The nanobody covers a mixed patch of helix, strand and loop on uL23, a protein of the bacterial large ribosomal subunit. The patch joins a stretch near the target's N-terminus to a helix from the middle of the chain and the C-terminal tail.

Target: MKDPRQVLRTLLISEKSLASRAKNNDYVFEVDRNANKIDIKNAIEKLYNVKVEKVMTMNNPGKQRRMGRYRPGYTPEWKKAIVKLAKDQKIQEFENL

Starting nanobody: QVQLVESGGGSVQAGGSLRLSCAASGYTALIQELGWFRQAPGKEREGVAALDKLDGSTYYADSVKGRFTVSLDNAKNTVYLQMNSLKPEDTALYYCAATKYIRGVSLDESDYQYWGQGTQVTVSA

Predicted structure:
């Protein structure tokens, strides 16, 4: 099993993700590009002691809008995960500081 | 997305104590680790203490181990640095910092995205 802290990178928060959390009990993360759904489920369950019902992943392409391809430092592609928890569970660590 | 405001700095004689506070606001759930850094005049900024929000683990620079304690009050969205047995060498501008990365404790300032303005600590001989 991969190290959970190498699988998960950041929690993503926006008005949209908070609304989805309230409606669907899901949480949005940026994750390691090479992580699969099983890696992500295991990482969440181990780090936060919750039961994950479903994981969806999306690869977001990098963006390049300056002057073509002259510089490293373009927005790199990244992987997003939407993690739905089992009924009546939540990640307490994300309810406050 | 996250704002940090330090307070509690001031002047104290060697051997004394101070407690710094760092109040966090905004999307504080993004914060995974908080740290304290300091910069003395003419020196580079250095890490002092860090605390992982998830498991409460802490890490200290060797120069402050046993004298400084970092702690977190989740109800107040505030992290503290208790500084005991202060020395003139502790004189510096102290910064609170936070990272969104879900990693272990770090005193590497490049891992931190959110920074306060700093609070001055001056220790007289």
């Amino acid at each position: 099993m991969k190290d959970p802290r190498q699988v998960l990178r950041t929690l993503l928060i926006s008005e949209k993700s908070l609304a989805s959390r309230a409606k669907n009990n899901d949480y949005v993360f940026e994750v390691d590009r090479n992580a699969n759904k099983i890696d992500i489920k295991n990482a969440i369950e181990k780090l936060y002691n919750v039961k994950v019902e479903k994981v969806m992943t999306m690869n977001n392409p990098g963006k390049q809008r300056r002057m073509g391809r002259y510089r490293p430092g373009y927005t790199p592609e990244w992987k997003k995960a939407i993690v739905k928890l089992a009924k009546d569970q939540k990640i307490q660590e994300f309810e406050n500081l | 997305q996250v704002q940090l405001v330090e307070s509690g700095g001031g002047s104290v004689q060697a051997g004394g104590s101070l407690r710094l506070s760092c109040a966090a606001s905004g999307y504080t759930a993004l914060i995974q680790e908080l740290g304290w850094f300091r910069q003395a005049p003419g020196k580079e900024r250095e890490g002092v203490a860090a605390l992982d929000k998830l498991d409460g683990s802490t890490y200290y620079a060797d120069s402050v181990k046993g004298r400084f304690t970092v702690s977190l009050d989740n109800a107040k969205n505030t992290v503290y640095l208790q500084m005991n047995s202060l020395k003139p060498e502790d004189t510096a501008l102290y910064y609170c910092a936070a990272t969104k990365y879900i990693r272990g404790v770090s005193l590497d300032e490049s891992d931190y995205q959110y920074w306060g303005q700093g609070t001055q600590v001056t220790v007289s001989a």

All structures and binding effects here are computed, with nothing measured at the bench. Numbering runs sequentially along each chain and follows no antibody scheme.

In the starting model, the nanobody's CDR1 loop rests on target Ile13, Phe94 and Leu97. CDR2 meets target Arg5, Leu47, Tyr48 and the tail, while CDR3 lies along target residues 8 to 10 and reaches Arg5 and Phe29. Each round makes a mutation in the parent sequence, meaning the best design so far.

## Round 1: D52E

One would expect the D52E variant to bind far more weakly than the parent sequence. Asp52 in CDR2 forms a salt bridge with target Arg5, but with glutamate the nanobody has no reliable placement. Since the charge is unchanged, the extra methylene may put the carboxylate out of position.

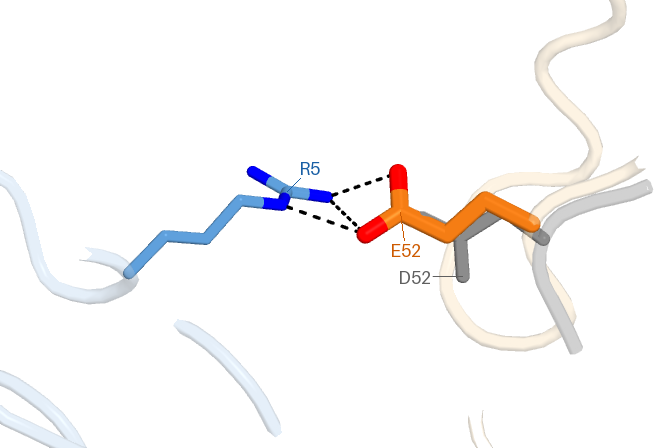
D52E beside target Arg5, with the old side chain in gray, the new one in orange and the target in blue. The close-ups each come from a single predicted structure, whose polar contacts are dashed; the text follows the consensus of the predictions, so the two can differ.

## Round 2: D55G

The D55G mutant is predicted to bind more avidly than the parent sequence. Asp55 in CDR2 also forms a salt bridge with target Arg5, whereas glycine makes no lasting contact. Losing a contact does not explain a gain, though glycine may ease the loop's turn or relieve repulsion between nearby acids. D55G is carried forward.

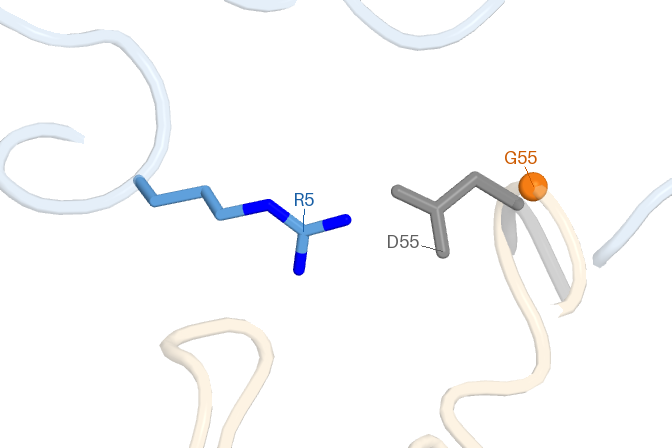
D55G beside target Arg5.

## Round 3: Q32N

The prediction for Q32N is a worse binder. At this CDR1 position, both glutamine and the shorter asparagine only graze target Tyr48 and Phe94. Elsewhere, binder Leu34 gains contact with target Leu97, and binder Lys53 with target Glu93, so the contacts leave the decline unexplained. Gln32 stays.

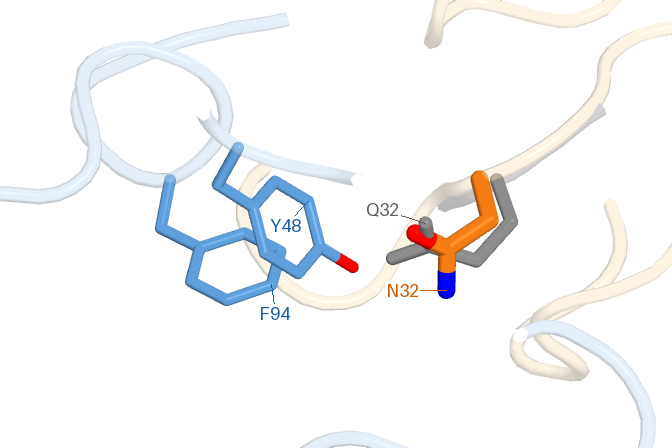
Q32N with target Tyr48 and Phe94.

## Round 4: I102F

One would expect I102F to weaken binding greatly relative to the parent sequence. Ile102 in CDR3 nestles against target Leu8, Arg9, Thr10 and Phe29, while its backbone hydrogen-bonds to Arg5 and to the backbone of Arg9. Phenylalanine yields no dependable model of the complex. Its ring may be too bulky to let the two backbones meet.

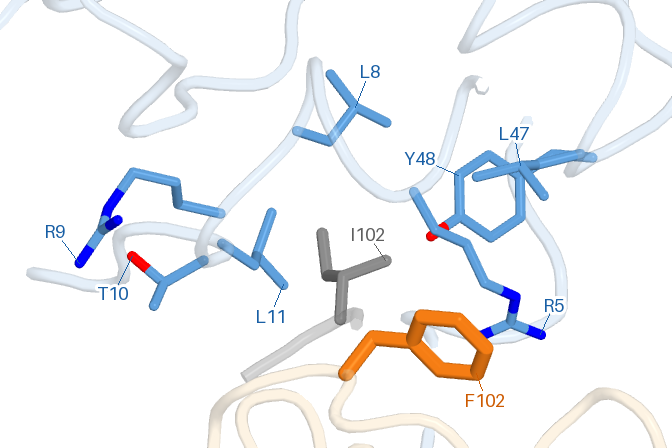
I102F overlaid on the parent's pose, near target Arg5, Leu8, Arg9 and Thr10.

## Round 5: K100T

The K100T mutant should, by the calculation, bind far less avidly than the parent sequence. Lys100 in CDR3 lies against target Thr10, and the variant cannot be placed with confidence. Lysine offers a long, flexible hydrocarbon stem as well as a charge, and short, branched threonine supplies neither.

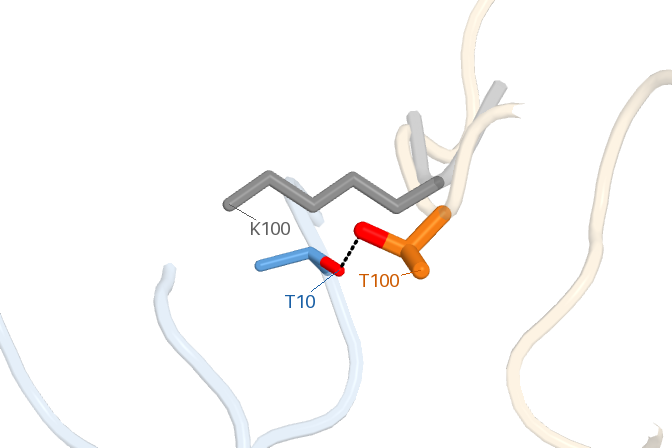
K100T beside target Thr10.

## Round 6: D52E with Gly55

D52E, now in a parent sequence carrying Gly55, is again predicted to make a much worse binder. Binder Asp52 still pairs with target Arg5 in the parent, and glutamate again leaves the binding geometry uncertain. Repulsion from binder Asp55 is therefore unlikely to be the whole explanation for round 1.

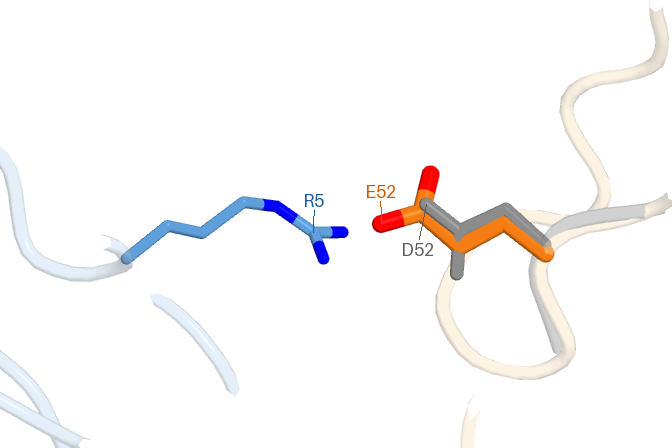
D52E overlaid on the parent's pose, beside target Arg5.

## Round 7: L30A

One would expect the L30A variant to hold the target far more weakly than the parent sequence does. Leu30 in CDR1 makes a hydrophobic contact with target Ile13. With alanine, no convincing complex emerges, plausibly because a lone methyl group cannot reach far enough to cover that isoleucine.

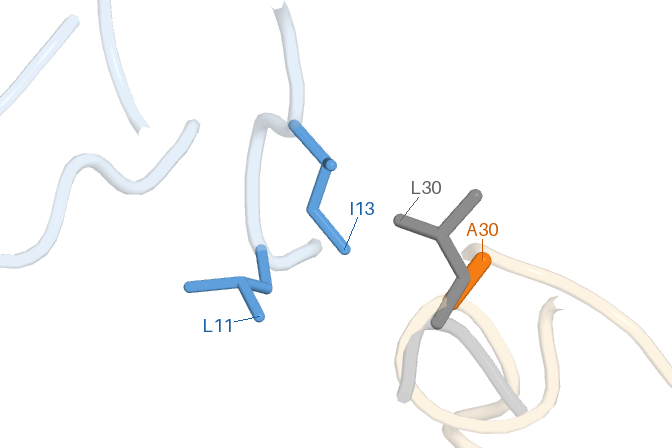
L30A with target Leu11 and Ile13.

## Round 8: R103S

The R103S mutant is predicted to bind much less avidly than the parent sequence. Arg103 in CDR3 leans on target Arg5 and Gln6 and hydrogen-bonds to the Arg5 backbone, although it sits near the like charge of target Arg9. Serine leaves the pose in doubt, suggesting that arginine's contacts outweigh any repulsion.

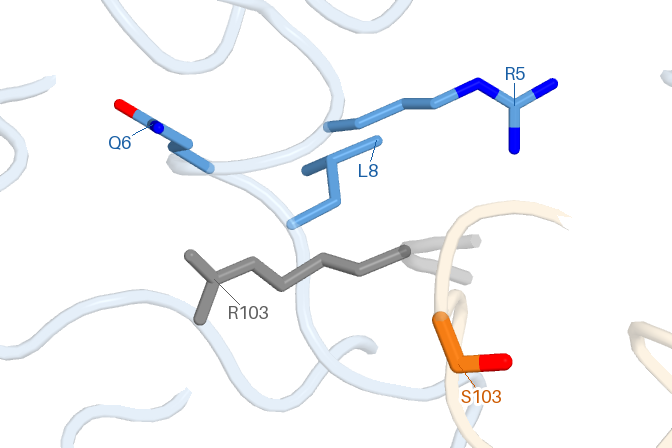
R103S overlaid on the parent's pose, with target Arg5, Gln6 and Leu8.

## Round 9: L54Y

For L54Y, the prediction is a far poorer binder. Leu54 in CDR2 fits against target Leu47, Tyr48 and Glu93, where the helix and tail come together. The tyrosine variant finds no trustworthy position, perhaps because this spot cannot accommodate a longer, rigid side chain with a polar tip.

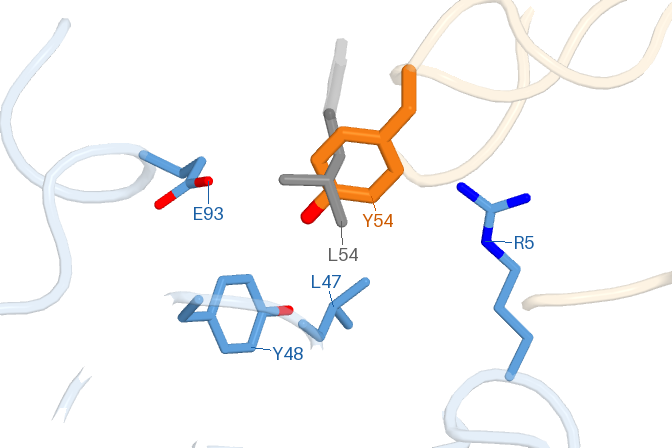
L54Y among target Arg5, Leu47, Tyr48 and Glu93.

## Round 10: I102T

One would expect I102T to bind far more weakly than the parent sequence. Threonine keeps isoleucine's branching but is smaller and carries a hydroxyl, and the modelled complex becomes unreliable. Target Leu8 and Phe29, which the isoleucine touches, probably offer little to repay stripping water from a polar group.

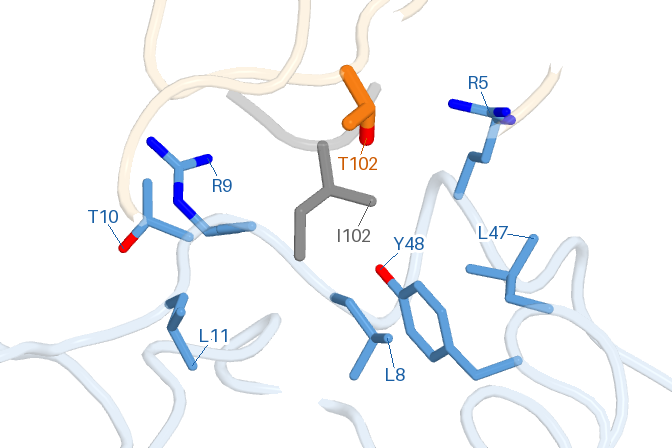
I102T overlaid on the parent's pose, near target Arg5, Leu8, Arg9 and Thr10.

## Round 11: K100N

The K100N mutant is expected to bind far less avidly than the parent sequence. Asparagine still touches target Thr10, as lysine does, but binder Tyr27 loses its contact with target Ile13. Touching Thr10 is apparently not enough, and lysine's length or charge may also help to position CDR1.

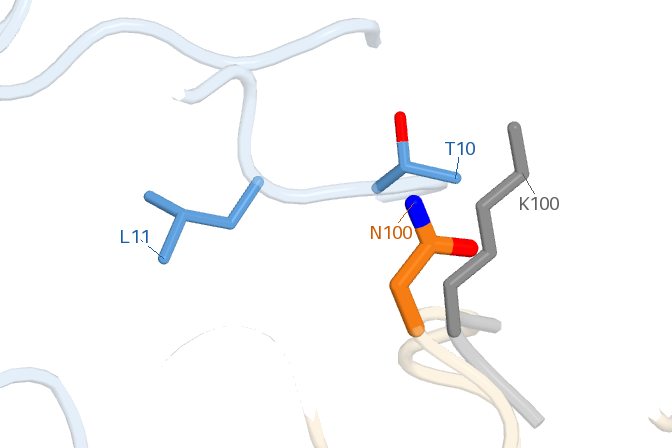
K100N with target Thr10 and Leu11.

## Round 12: K53I

K53I comes out of the calculation as a much worse binder. Lys53 in CDR2 rests on target Leu97 and hydrogen-bonds to the backbone of Glu93 and Asn96. The isoleucine variant has no well-defined pose. Its side chain cannot donate hydrogen bonds, which may cost the nanobody its hold on the tail.

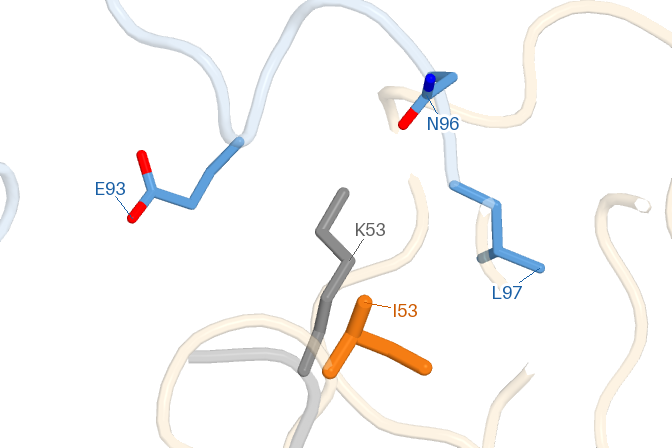
K53I overlaid on the parent's pose, with target Glu93, Asn96 and Leu97.

## Round 13: R103W

One would expect much weaker binding from R103W than from the parent sequence. Where arginine engages target Arg5 and Gln6, tryptophan gives no credible arrangement. A small and a large replacement have now both fared badly, which points to arginine's flexible reach and hydrogen bonding more than to bulk.

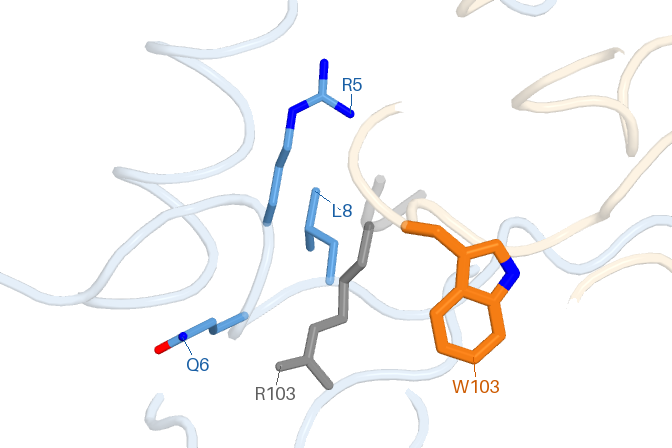
R103W overlaid on the parent's pose, with target Arg5, Gln6 and Leu8.

## Round 14: Y27S

The Y27S mutant should, as modelled, bind far less avidly than the parent sequence. Tyr27 in CDR1 covers target Ile13 together with binder Leu30, and with serine the placement is uncertain. Serine retains a hydroxyl but lacks the ring, so lost hydrophobic surface is a likely cause.

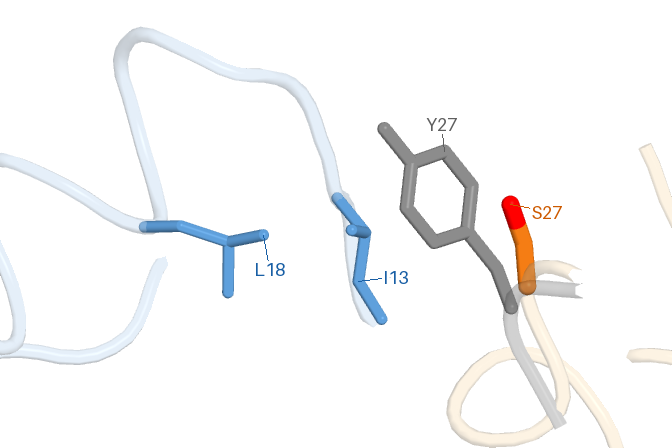
Y27S overlaid on the parent's pose, with target Ile13 and Leu18.

## Round 15: I102V

The prediction for I102V is a far worse binder. Valine is just one carbon smaller than the isoleucine that sits against target Leu8, Arg9, Thr10 and Phe29, yet it gives no reliable complex. Taken with phenylalanine and threonine, this suggests that the site needs a particular shape as well as hydrophobicity.

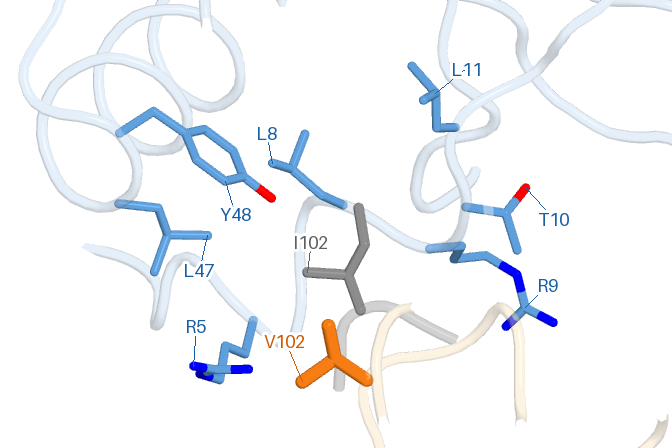
I102V overlaid on the parent's pose, near target Arg5, Leu8, Arg9 and Thr10.

## Round 16: T28P

One would expect the T28P variant to bind more weakly than the parent sequence. Proline preserves this CDR1 position's contact with target Leu97. Binder Ala29 and Leu34 also gain contacts with target Asn96 and Leu97, respectively, and the backbone of binder Lys100 gains a hydrogen bond to target Thr10. These additions do not explain the decline, though proline's rigid ring may strain the loop.

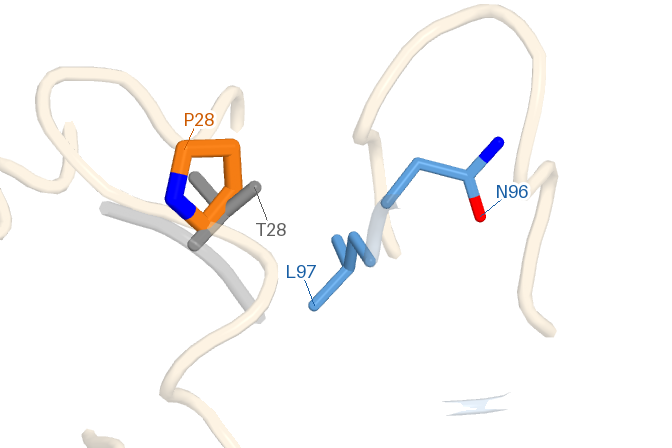
T28P with target Asn96 and Leu97.

## Round 17: Y27W

The Y27W mutant is predicted to bind much less avidly than the parent sequence. Tryptophan is aromatic, like the tyrosine that lies on target Ile13, but the variant cannot be positioned with any certainty. Together with the serine result, this suggests that the size and shape of the ring matter.

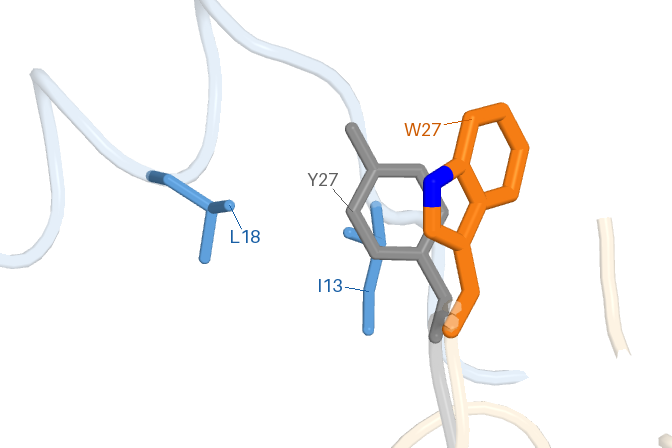
Y27W overlaid on the parent's pose, with target Ile13 and Leu18.

## Round 18: E33A

For E33A, the prediction is a far better binder. Neither glutamate nor alanine at this CDR1 position touches the target consistently, but binder Leu54 gains contact with target Arg5. The effect appears indirect: removing a charged side chain may let the neighbouring loops settle more favorably. E33A joins D55G in the parent sequence.

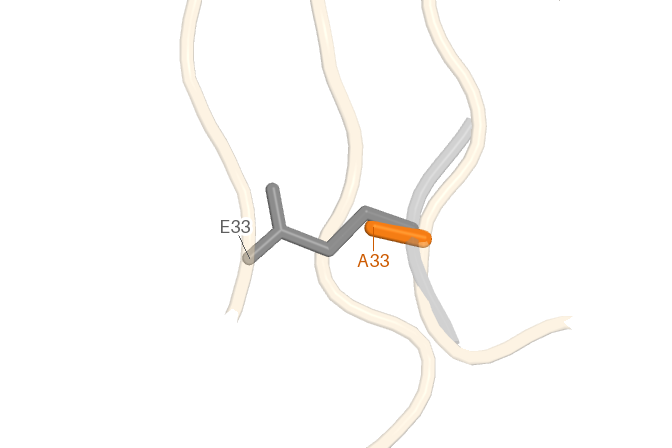
E33A, with no target residue near enough to draw.

## Round 19: D52S

One would expect the D52S variant to bind far more weakly than the new parent sequence. The salt bridge from binder Asp52 to target Arg5 disappears, serine makes no persistent contact, and binder Leu54 also loses touch with Arg5. Alongside the glutamate results, this implies that position 52 needs both negative charge and a short reach. Asp52 stays.

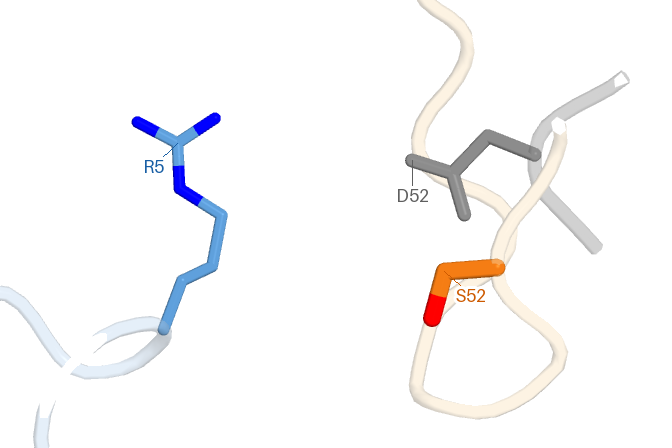
D52S beside target Arg5.

## The resulting design

The best design carries E33A and D55G. It is predicted to bind far better than the starting nanobody, and its interface is modelled with confidence.

Final nanobody: QVQLVESGGGSVQAGGSLRLSCAASGYTALIQALGWFRQAPGKEREGVAALDKLGGSTYYADSVKGRFTVSLDNAKNTVYLQMNSLKPEDTALYYCAATKYIRGVSLDESDYQYWGQGTQVTVSA

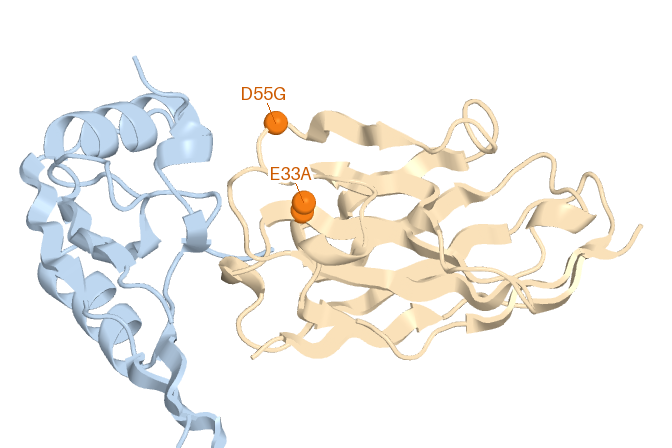
The final complex, with the target in pale blue, the nanobody in pale orange and the changes at positions 33 and 55 as orange spheres.

## What uL23 wants from a binder

The predictions favor a close fit along the target's N-terminal stretch. In CDR3, that means isoleucine at 102, set against target Leu8 and Phe29 with its backbone paired to Arg9. It also means long, basic side chains nearby, with binder Lys100 on target Thr10 and binder Arg103 on target Arg5.

In CDR2, they favor a short acid at 52 for target Arg5, lysine at 53 to hydrogen-bond to the tail's backbone, and leucine at 54 against target Leu47 and Tyr48. In CDR1, Tyr27 and Leu30 provide hydrophobic cover for target Ile13, while threonine is preferred to proline at 28 and glutamine to asparagine at 32.

The predictions argue against resizing the main contact residues, even by changes as conservative as aspartate to glutamate or isoleucine to valine. Both computed gains come from trading an acid for a small neutral residue, alanine at 33 and glycine at 55, neither of which keeps steady contact with the target. That pattern stops at Asp52, whose salt bridge the predictions strongly favor keeping.